The site considered here poses a mixed chemical problem. Three arginines lie along a short stretch of strand and loop, interspersed with small residues that leave the backbone accessible. Beside them sit a tyrosine, a phenylalanine and acidic side chains, so a binder has to accommodate both charges, polar backbone and aromatic surface together. The target is a glycine/D-amino acid oxidase-like deaminating enzyme from Rhizobium, possibly just one domain of it, and the binder is an antibody Fv. Nothing has been assayed: all structures and effects on binding are model predictions.

Target sequence: MALHLWTKPVTVEARATGGRIRIPSPDRALEYMMNEWPTLEEGQAYKEAKQAMLDAAEGNIDPESARQAFIAALEEGEVYVFDK

Starting Fv: VH: EVQLQESGPSLVKPSQTLSLTCSVTGDSVDRGIWSWIRKFPGNKLEYMGYIHYDGSTYYHPSLKSRISITRDTSKNQYYLQLNSVTTEDTATYYCASEDEMVWGAGTTVTVSS VL: DIVLTQSPATLSVTPGDSVSLSCRASQSITENLHWYQQKSHESPRLLIKYTDELASGIPSRFSGSGSGTDFTLSINSVETEDFGMYFCQQDYDRPWTFGGGTKLEIK

Predicted complex (target, then binder):
């Protein structure tokens, strides 16, 4: 897997623990979506972001486009994003 | 640039309620996370609690029975109320933006007879 | 509660010395460790966030390292404006906590 860092990480709130989570790359975003997503609901933005993270790992999508897709999924899931 | 300023009394008698105001400019209190932190004599720092963008709150367990954090979005202010104070509540009180990780100037409150 | 233990409590140095300040967590906090400086009569100022990310406007002589439970703030060639209190802070889990502080003072 290619580990490409976003120029600007995505930082989110973990409401269960009160912590902040810095997500610096598509690979880490995919791990977050698969392992730490706060709901069981998978809306359209979630599905598109998951595909975008997989595409980024293969070099098939612009990194900033992948970042924006991830933010859209976070907003759909009502996860608070610091410093969009 | 977010700026925060604490205001309130500098002296409170034991058993009374401490009330402080944080006035915020450069950002809105209806977004982000806004906290109250205090520094005791001897340089010990304690997060007292915070209020979220959606109005929900978290309070330190040791203060839970006597603390209240509220906000007034029309004034862009948020507030600390600490009931039944004792001399052990003497401290410098700070408000802070957790999104920007920026603190106000602080206000020293002495609890004394 | 996650306890952050800072050492030493006091560090006396001459300007130009390089120093390291330690912060140790009672359990893993991943990278969720931030460093603040507080000078006399001032509010705390953020130096380092998330272990090693230098805050805006902070001189490059400050750096941070570590992970999990052991964290270090390093100051390369201490300047006179660097004397004061240094606190580590975690936001991995509630309640969010601070270390007891290290006082950096002139020898």

Binder residues are labelled HC (heavy chain) or LC (light chain) and numbered sequentially along each chain, without an antibody numbering scheme. Each mutant is built on and compared with the template, the best design up to that point. Initially, HC loops meet target E13, R15, Y80 and F82, LC loops meet target T17, G18 and R22, and both chains reach target R20.

The mutant combining HC D99Y and E100D with LC Y50D and D93N is disfavored by the calculation. In the template, HC D99 in CDR-H3 hydrogen-bonds to target Y80 and lies against Y80 and F82, while LC Y50 rests on target R20 and R22. The other two positions contribute little contact. The mutant has no reliable pose, but a bulky ring replacing a compact acceptor and the loss of aromatic cover for the arginines are plausible causes.

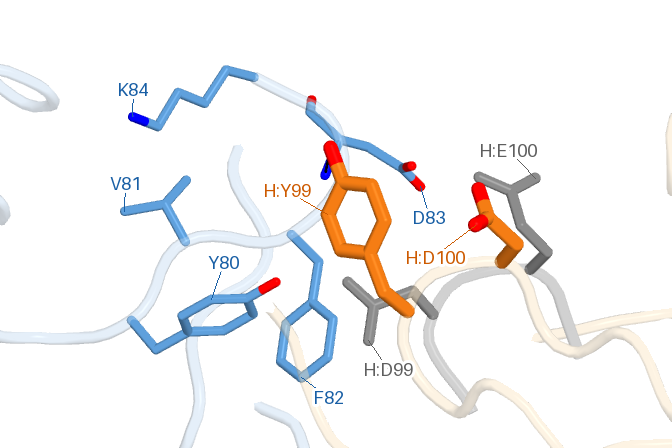
HC D99Y and E100D near target Y80, F82 and D83, with old side chains gray, new ones orange and target residues blue. In every panel, a dashed line is a polar contact in that particular model; the text counts only contacts that most of the models share.

With HC Y53R, D54L, E98L and D99N, predicted affinity decreases sharply. The replacements remove the acids that pair with target R15 and R20, and put a cation where HC Y53 hydrogen-bonds to target E13 and R15. No binding mode is resolved with confidence. The combined shift toward positive charge may suit these arginines poorly.

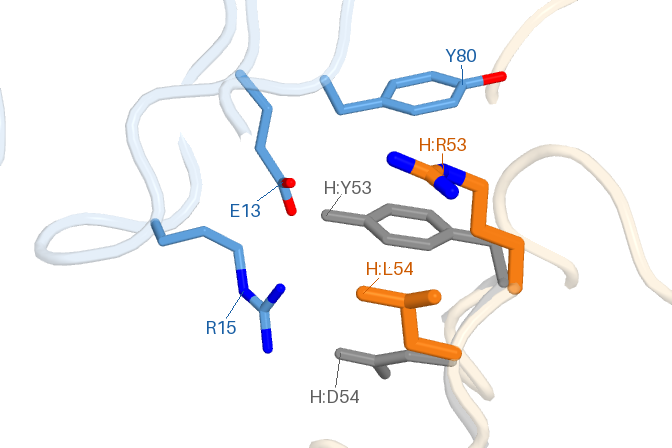
HC Y53R and D54L, laid onto the template's pose, with target E13, R15 and Y80.

HC Y53N and D54S together with LC R94S give a poorer predicted binder. The shorter side chains replace the CDR-H2 ring that touches target Y80, the acid paired with target R15, and the CDR-L3 arginine lying along target T17 and G18. The pose is uncertain, so reduced reach is only a tentative explanation.

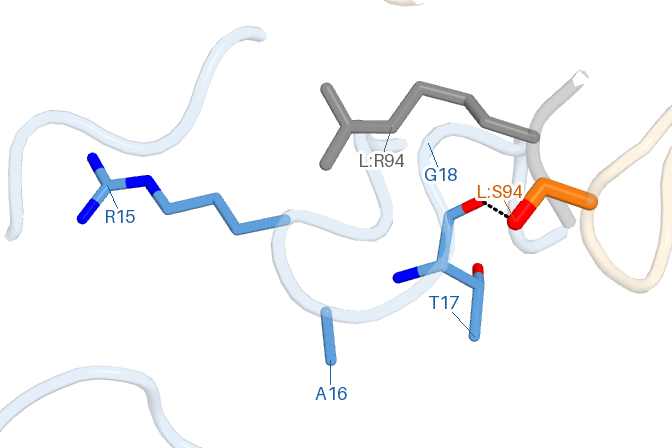
LC R94S beside target R15, A16, T17 and G18.

Replacing HC H52N, D54E and E98V along with LC W96Q leaves predicted affinity about the same. HC E54 preserves the salt bridge to target R15. HC V98 loses the bridge to target R20 but keeps its backbone hydrogen bond. HC N52 lets go of target E13 and R15, and LC Q96 only grazes target G18. A new hydrogen bond from LC Y50 to target R20 may compensate in part. The template is kept.

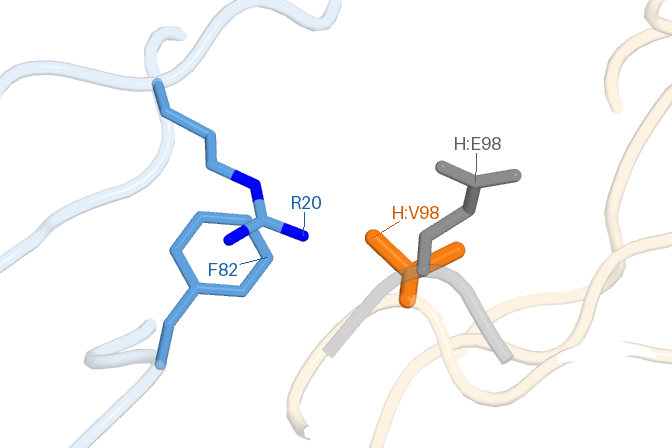
HC E98V with target R20 and F82.

The set HC G32K, HC I33M and LC E31D is favored by the calculation and becomes the template. In CDR-H1, HC M33 packs against target F82 as the isoleucine did, while HC K32 gives up a backbone hydrogen bond to target Y80. LC D31 retains the salt bridge to target R22. Elsewhere, HC H52 shifts from target R15 onto Y80, LC D93 and R94 engage target T17 more closely, and HC Y53 loses its hydrogen bonds. The gain may come from this resettling, since the replaced positions do not explain it.

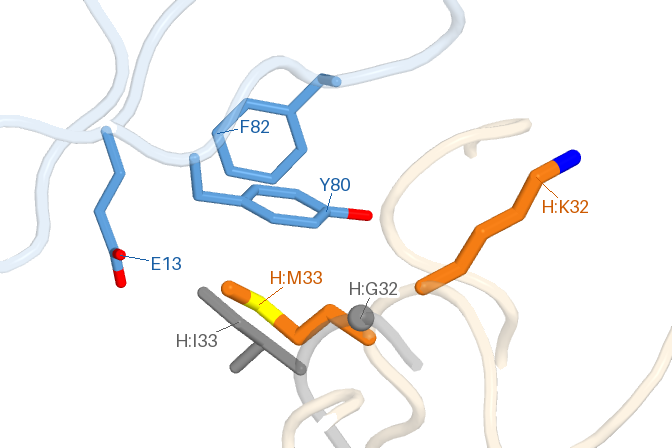
HC I33M and G32K with target E13, Y80 and F82.

HC V29I, K32E and M33N make a much poorer predicted binder. Of the original residues, only HC M33 has substantial target contact, against F82. A short polar amide probably covers that ring less well, although the mutant cannot be placed confidently and the other replacements could alter the loop.

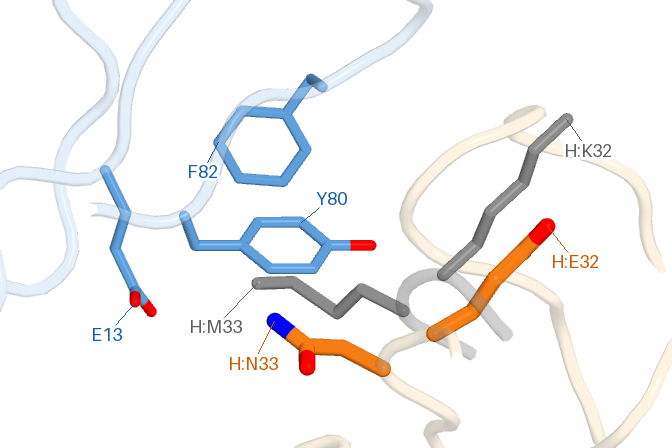
HC M33N and K32E with target E13, Y80 and F82.

The combination of HC M33S and D99H with LC D91Y and Y92T is strongly disfavored by the calculation. It changes both residues that pack against target F82, removes the LC D91 salt bridge to target R20, and alters a residue whose backbone bonds to target T17. No dependable pose emerges, perhaps because several parts of the interface are disturbed at once.

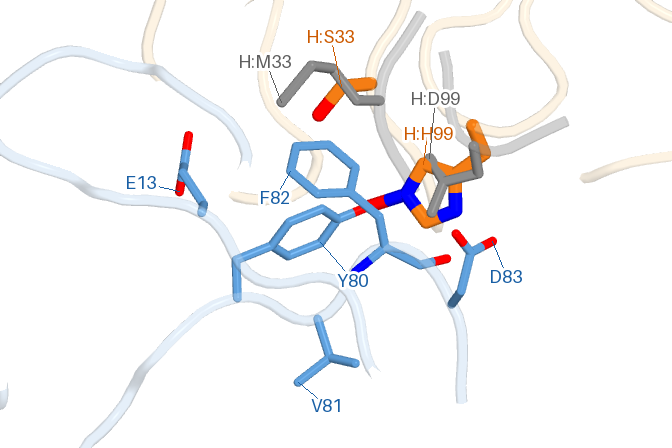
HC D99H and M33S with target E13, Y80, F82 and D83.

For HC R31E, HC M101Y and LC N32L, predicted affinity increases, and this mutant becomes the template. HC M101 scarcely reached target R20, whereas the tyrosine lies against it and hydrogen-bonds to it. LC L32 trades a hydrogen bond to the target R20 backbone for packing on R20 and R22. An arginine offers a greasy stem and a flat face as well as a charge, which may explain why these side chains suit it. HC E31 just brushes target Y80, and LC K49 gains a salt bridge to target D83. The individual contributions are not separated.

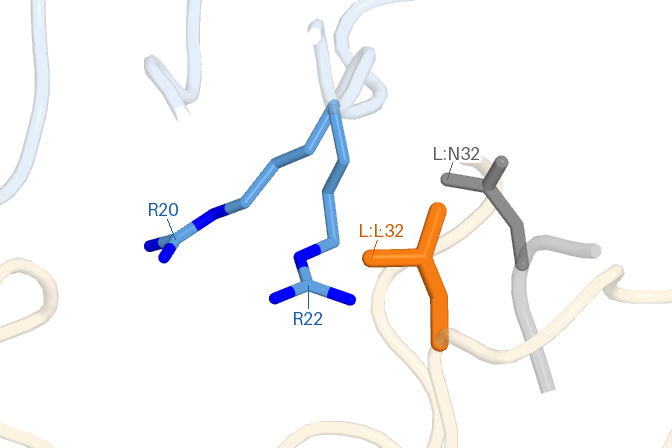
LC N32L beside target R20 and R22.

HC H52R, Y53H and E98R with LC D93L yield a better predicted binder, which is carried forward as the template. HC R52 turns a hydrogen bond with target E13 into a salt bridge, and HC H53 maintains packing on target Y80. HC R98 keeps the backbone bond to target R20, adds a hydrogen bond to the target G18 backbone, and packs against target F82. LC L93 settles onto target T17. The new arginines lie close to target R15 and R20, respectively, so the added contacts apparently outweigh any repulsion.

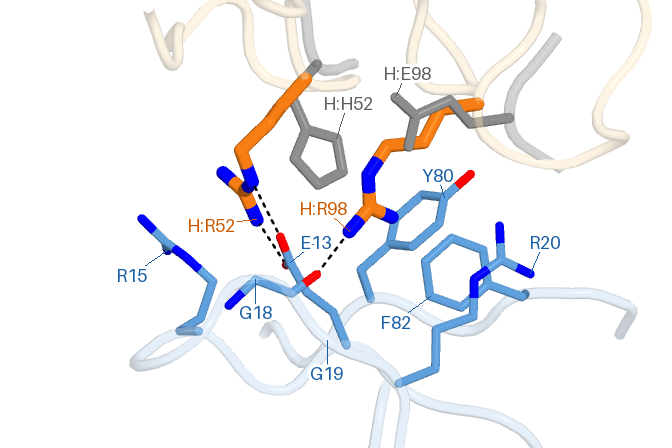
HC E98R and H52R among target E13, R15, G18, R20 and F82.

With HC Y50D, HC Y101F and LC L93M, predicted affinity decreases. HC F101 still packs against target R20 but lacks the hydroxyl that bonded to it, and LC Y50 also loses its hydrogen bond to that arginine. LC M93 stays on target T17, and HC D50 loses a marginal contact with target G18. Weaker hydrogen bonding around target R20 is a reasonable, though not isolated, cause.

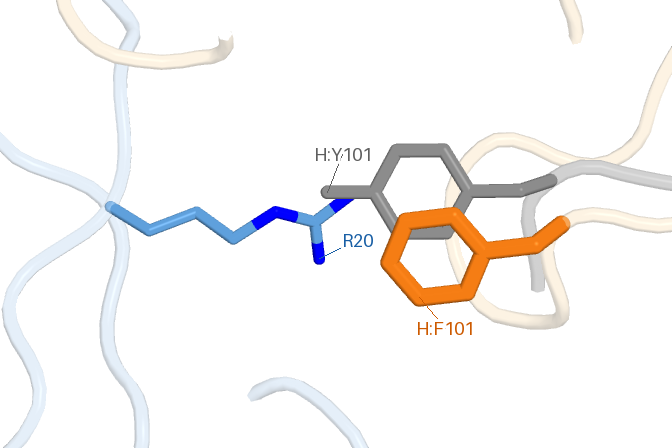
HC Y101F beside target R20.

The mutant carrying HC M33N, R98E and Y101M plus LC L93D is a far poorer predicted binder. Three of these replacements restore starting residues. HC E98 keeps only the backbone bond to target R20, forming no salt bridge and losing target G18 and F82. HC M101 hardly reaches target R20. HC N33 and LC D93 still touch target Y80 and T17, respectively, but with more polar groups. Opposite charge evidently need not make up for lost fit.

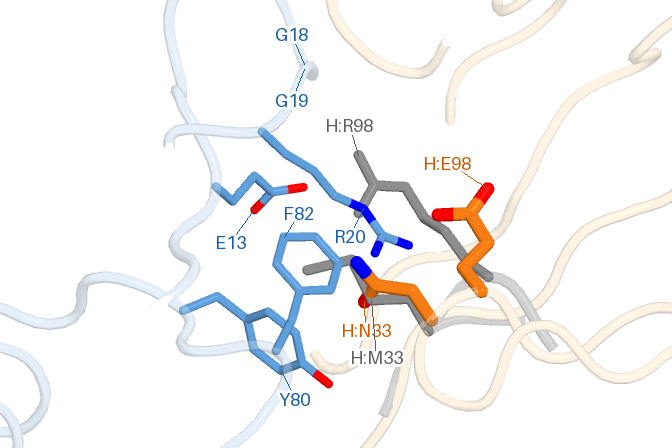
HC R98E and M33N with target E13, G18, R20, Y80 and F82.

HC R52L and H53R with LC E53R and Y92D are heavily disfavored by the calculation. The replacements eliminate the HC R52 salt bridge to target E13 and reverse the charge of LC E53, a partner of target R22. They also change the ring on target Y80 and a backbone contact position at target T17. The pose is unreliable, but broken charge pairing is a likely contributor.

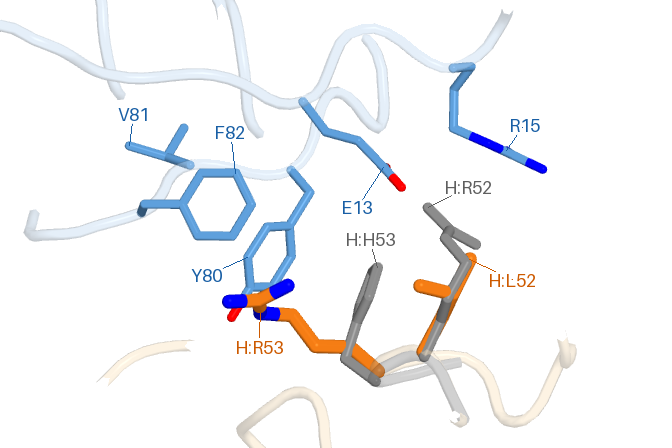
HC H53R and R52L, laid onto the template's pose, with target E13, R15 and Y80.

HC D54T with LC D52S and A55V produces essentially no change in predicted affinity, and the template stands. None of these positions holds a steady target contact before or after replacement, although both aspartates formed salt bridges in the starting design. The LC D91 bridge to target R20 also disappears, without evident net cost.

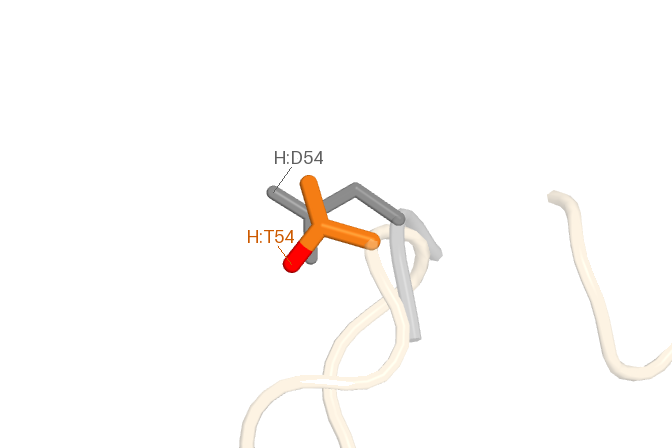
HC D54T, with no target residue near enough to be drawn.

The replacements HC D99S, LC K49N and LC L93Y give a poorer predicted binder. HC S99 still hydrogen-bonds to target Y80 but no longer packs against Y80 and F82. LC Y93 remains on target T17, and LC position 49 makes no steady contact in either design. The hydrogen bond alone may therefore not reproduce the fit of the aspartate.

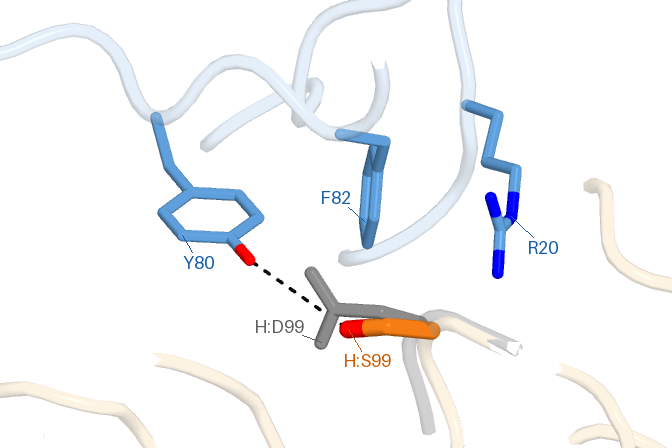
HC D99S with target R20, Y80 and F82.

With HC Y50W, LC L93I and LC R94P, predicted affinity decreases greatly. LC R94 hydrogen-bonds to the backbone of target R15, A16 and T17. Proline has neither a side-chain donor nor a backbone NH, and retains only packing on T17. LC I93 loses target T17, the larger HC W50 presses against target T17 and G18, and the pose shifts. Lost backbone recognition and added bulk could both contribute.

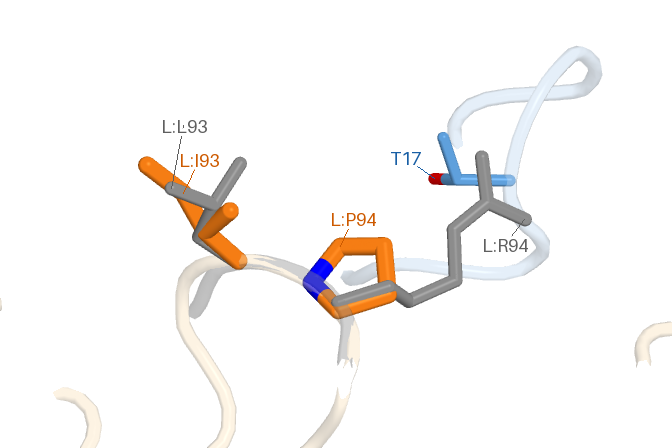
LC R94P and L93I near target T17, with the template binder laid onto the new pose.

HC H53N and E100Q combined with LC Y50R and E53R form a much poorer predicted binder. Two CDR-L2 arginines replace the ring on target R20 and R22 and the acid paired with R22. HC H53N removes a ring from target Y80, and HC E100Q neutralizes an acid near target D83. With no trustworthy pose, repulsion from the target arginines remains an inference.

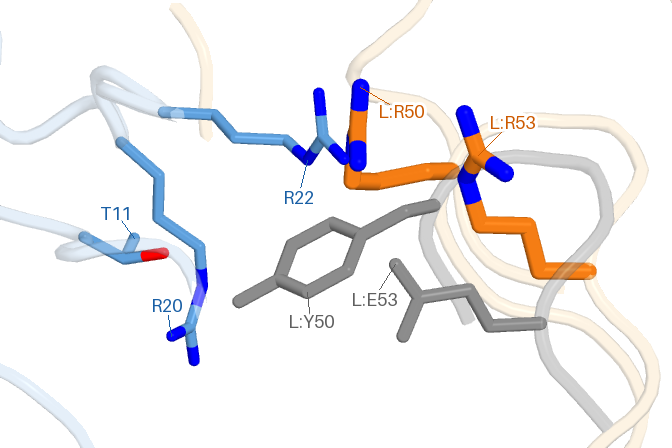
LC Y50R and E53R with target T11, R20 and R22.

The mutant with HC Y50H, HC E100W and LC R94I is disfavored by the calculation. LC I94 preserves the backbone-to-backbone bond with target T17 and the packing on T17 and G18, but cannot supply the arginine's side-chain hydrogen bonds. Neither new HC residue makes steady contact. Those missing bonds probably matter, and removing the like charge near target D83 does not rescue the mutant.

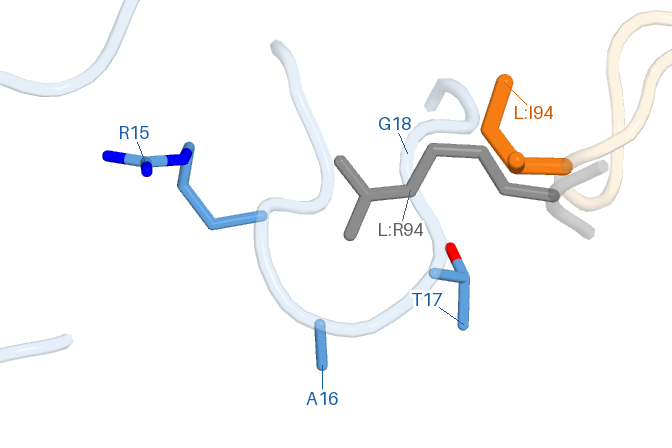
LC R94I beside target R15, A16, T17 and G18.

The best design carries HC R31E, G32K, I33M, H52R, Y53H, E98R and M101Y, with LC E31D, N32L and D93L. It is a far better predicted binder than the starting Fv, and its interface is modelled with confidence.

Best design: VH: EVQLQESGPSLVKPSQTLSLTCSVTGDSVDEKMWSWIRKFPGNKLEYMGYIRHDGSTYYHPSLKSRISITRDTSKNQYYLQLNSVTTEDTATYYCASRDEYVWGAGTTVTVSS VL: DIVLTQSPATLSVTPGDSVSLSCRASQSITDLLHWYQQKSHESPRLLIKYTDELASGIPSRFSGSGSGTDFTLSINSVETEDFGMYFCQQDYLRPWTFGGGTKLEIK

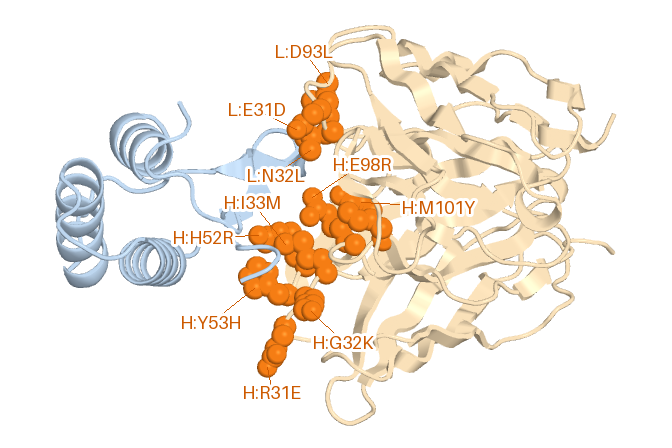
The whole final complex, with the target pale blue, the binder pale orange and side chains that differ from the start as orange spheres.

Because replacements came in groups, the preferences at single positions are inferred. At target R20, the predictions favor packing combined with hydrogen bonding, from tyrosines at HC 101 and LC 50 and leucine at LC 32. At target R22 they favor acids at LC 31 and 53. The target loop from R15 to G18 is best served by the donors of LC R94, with LC L93 against T17. Target Y80 and F82 suit methionine at HC 33, a ring at HC 53 and aspartate at HC 99. Arginines at HC 52 and 98 are accepted despite nearby positive charge, apparently because they reach target E13 and the G18 backbone. The predictions argue against arginines in CDR-L2 facing target R22, small polar residues at HC 33, and replacing HC D99 or LC R94.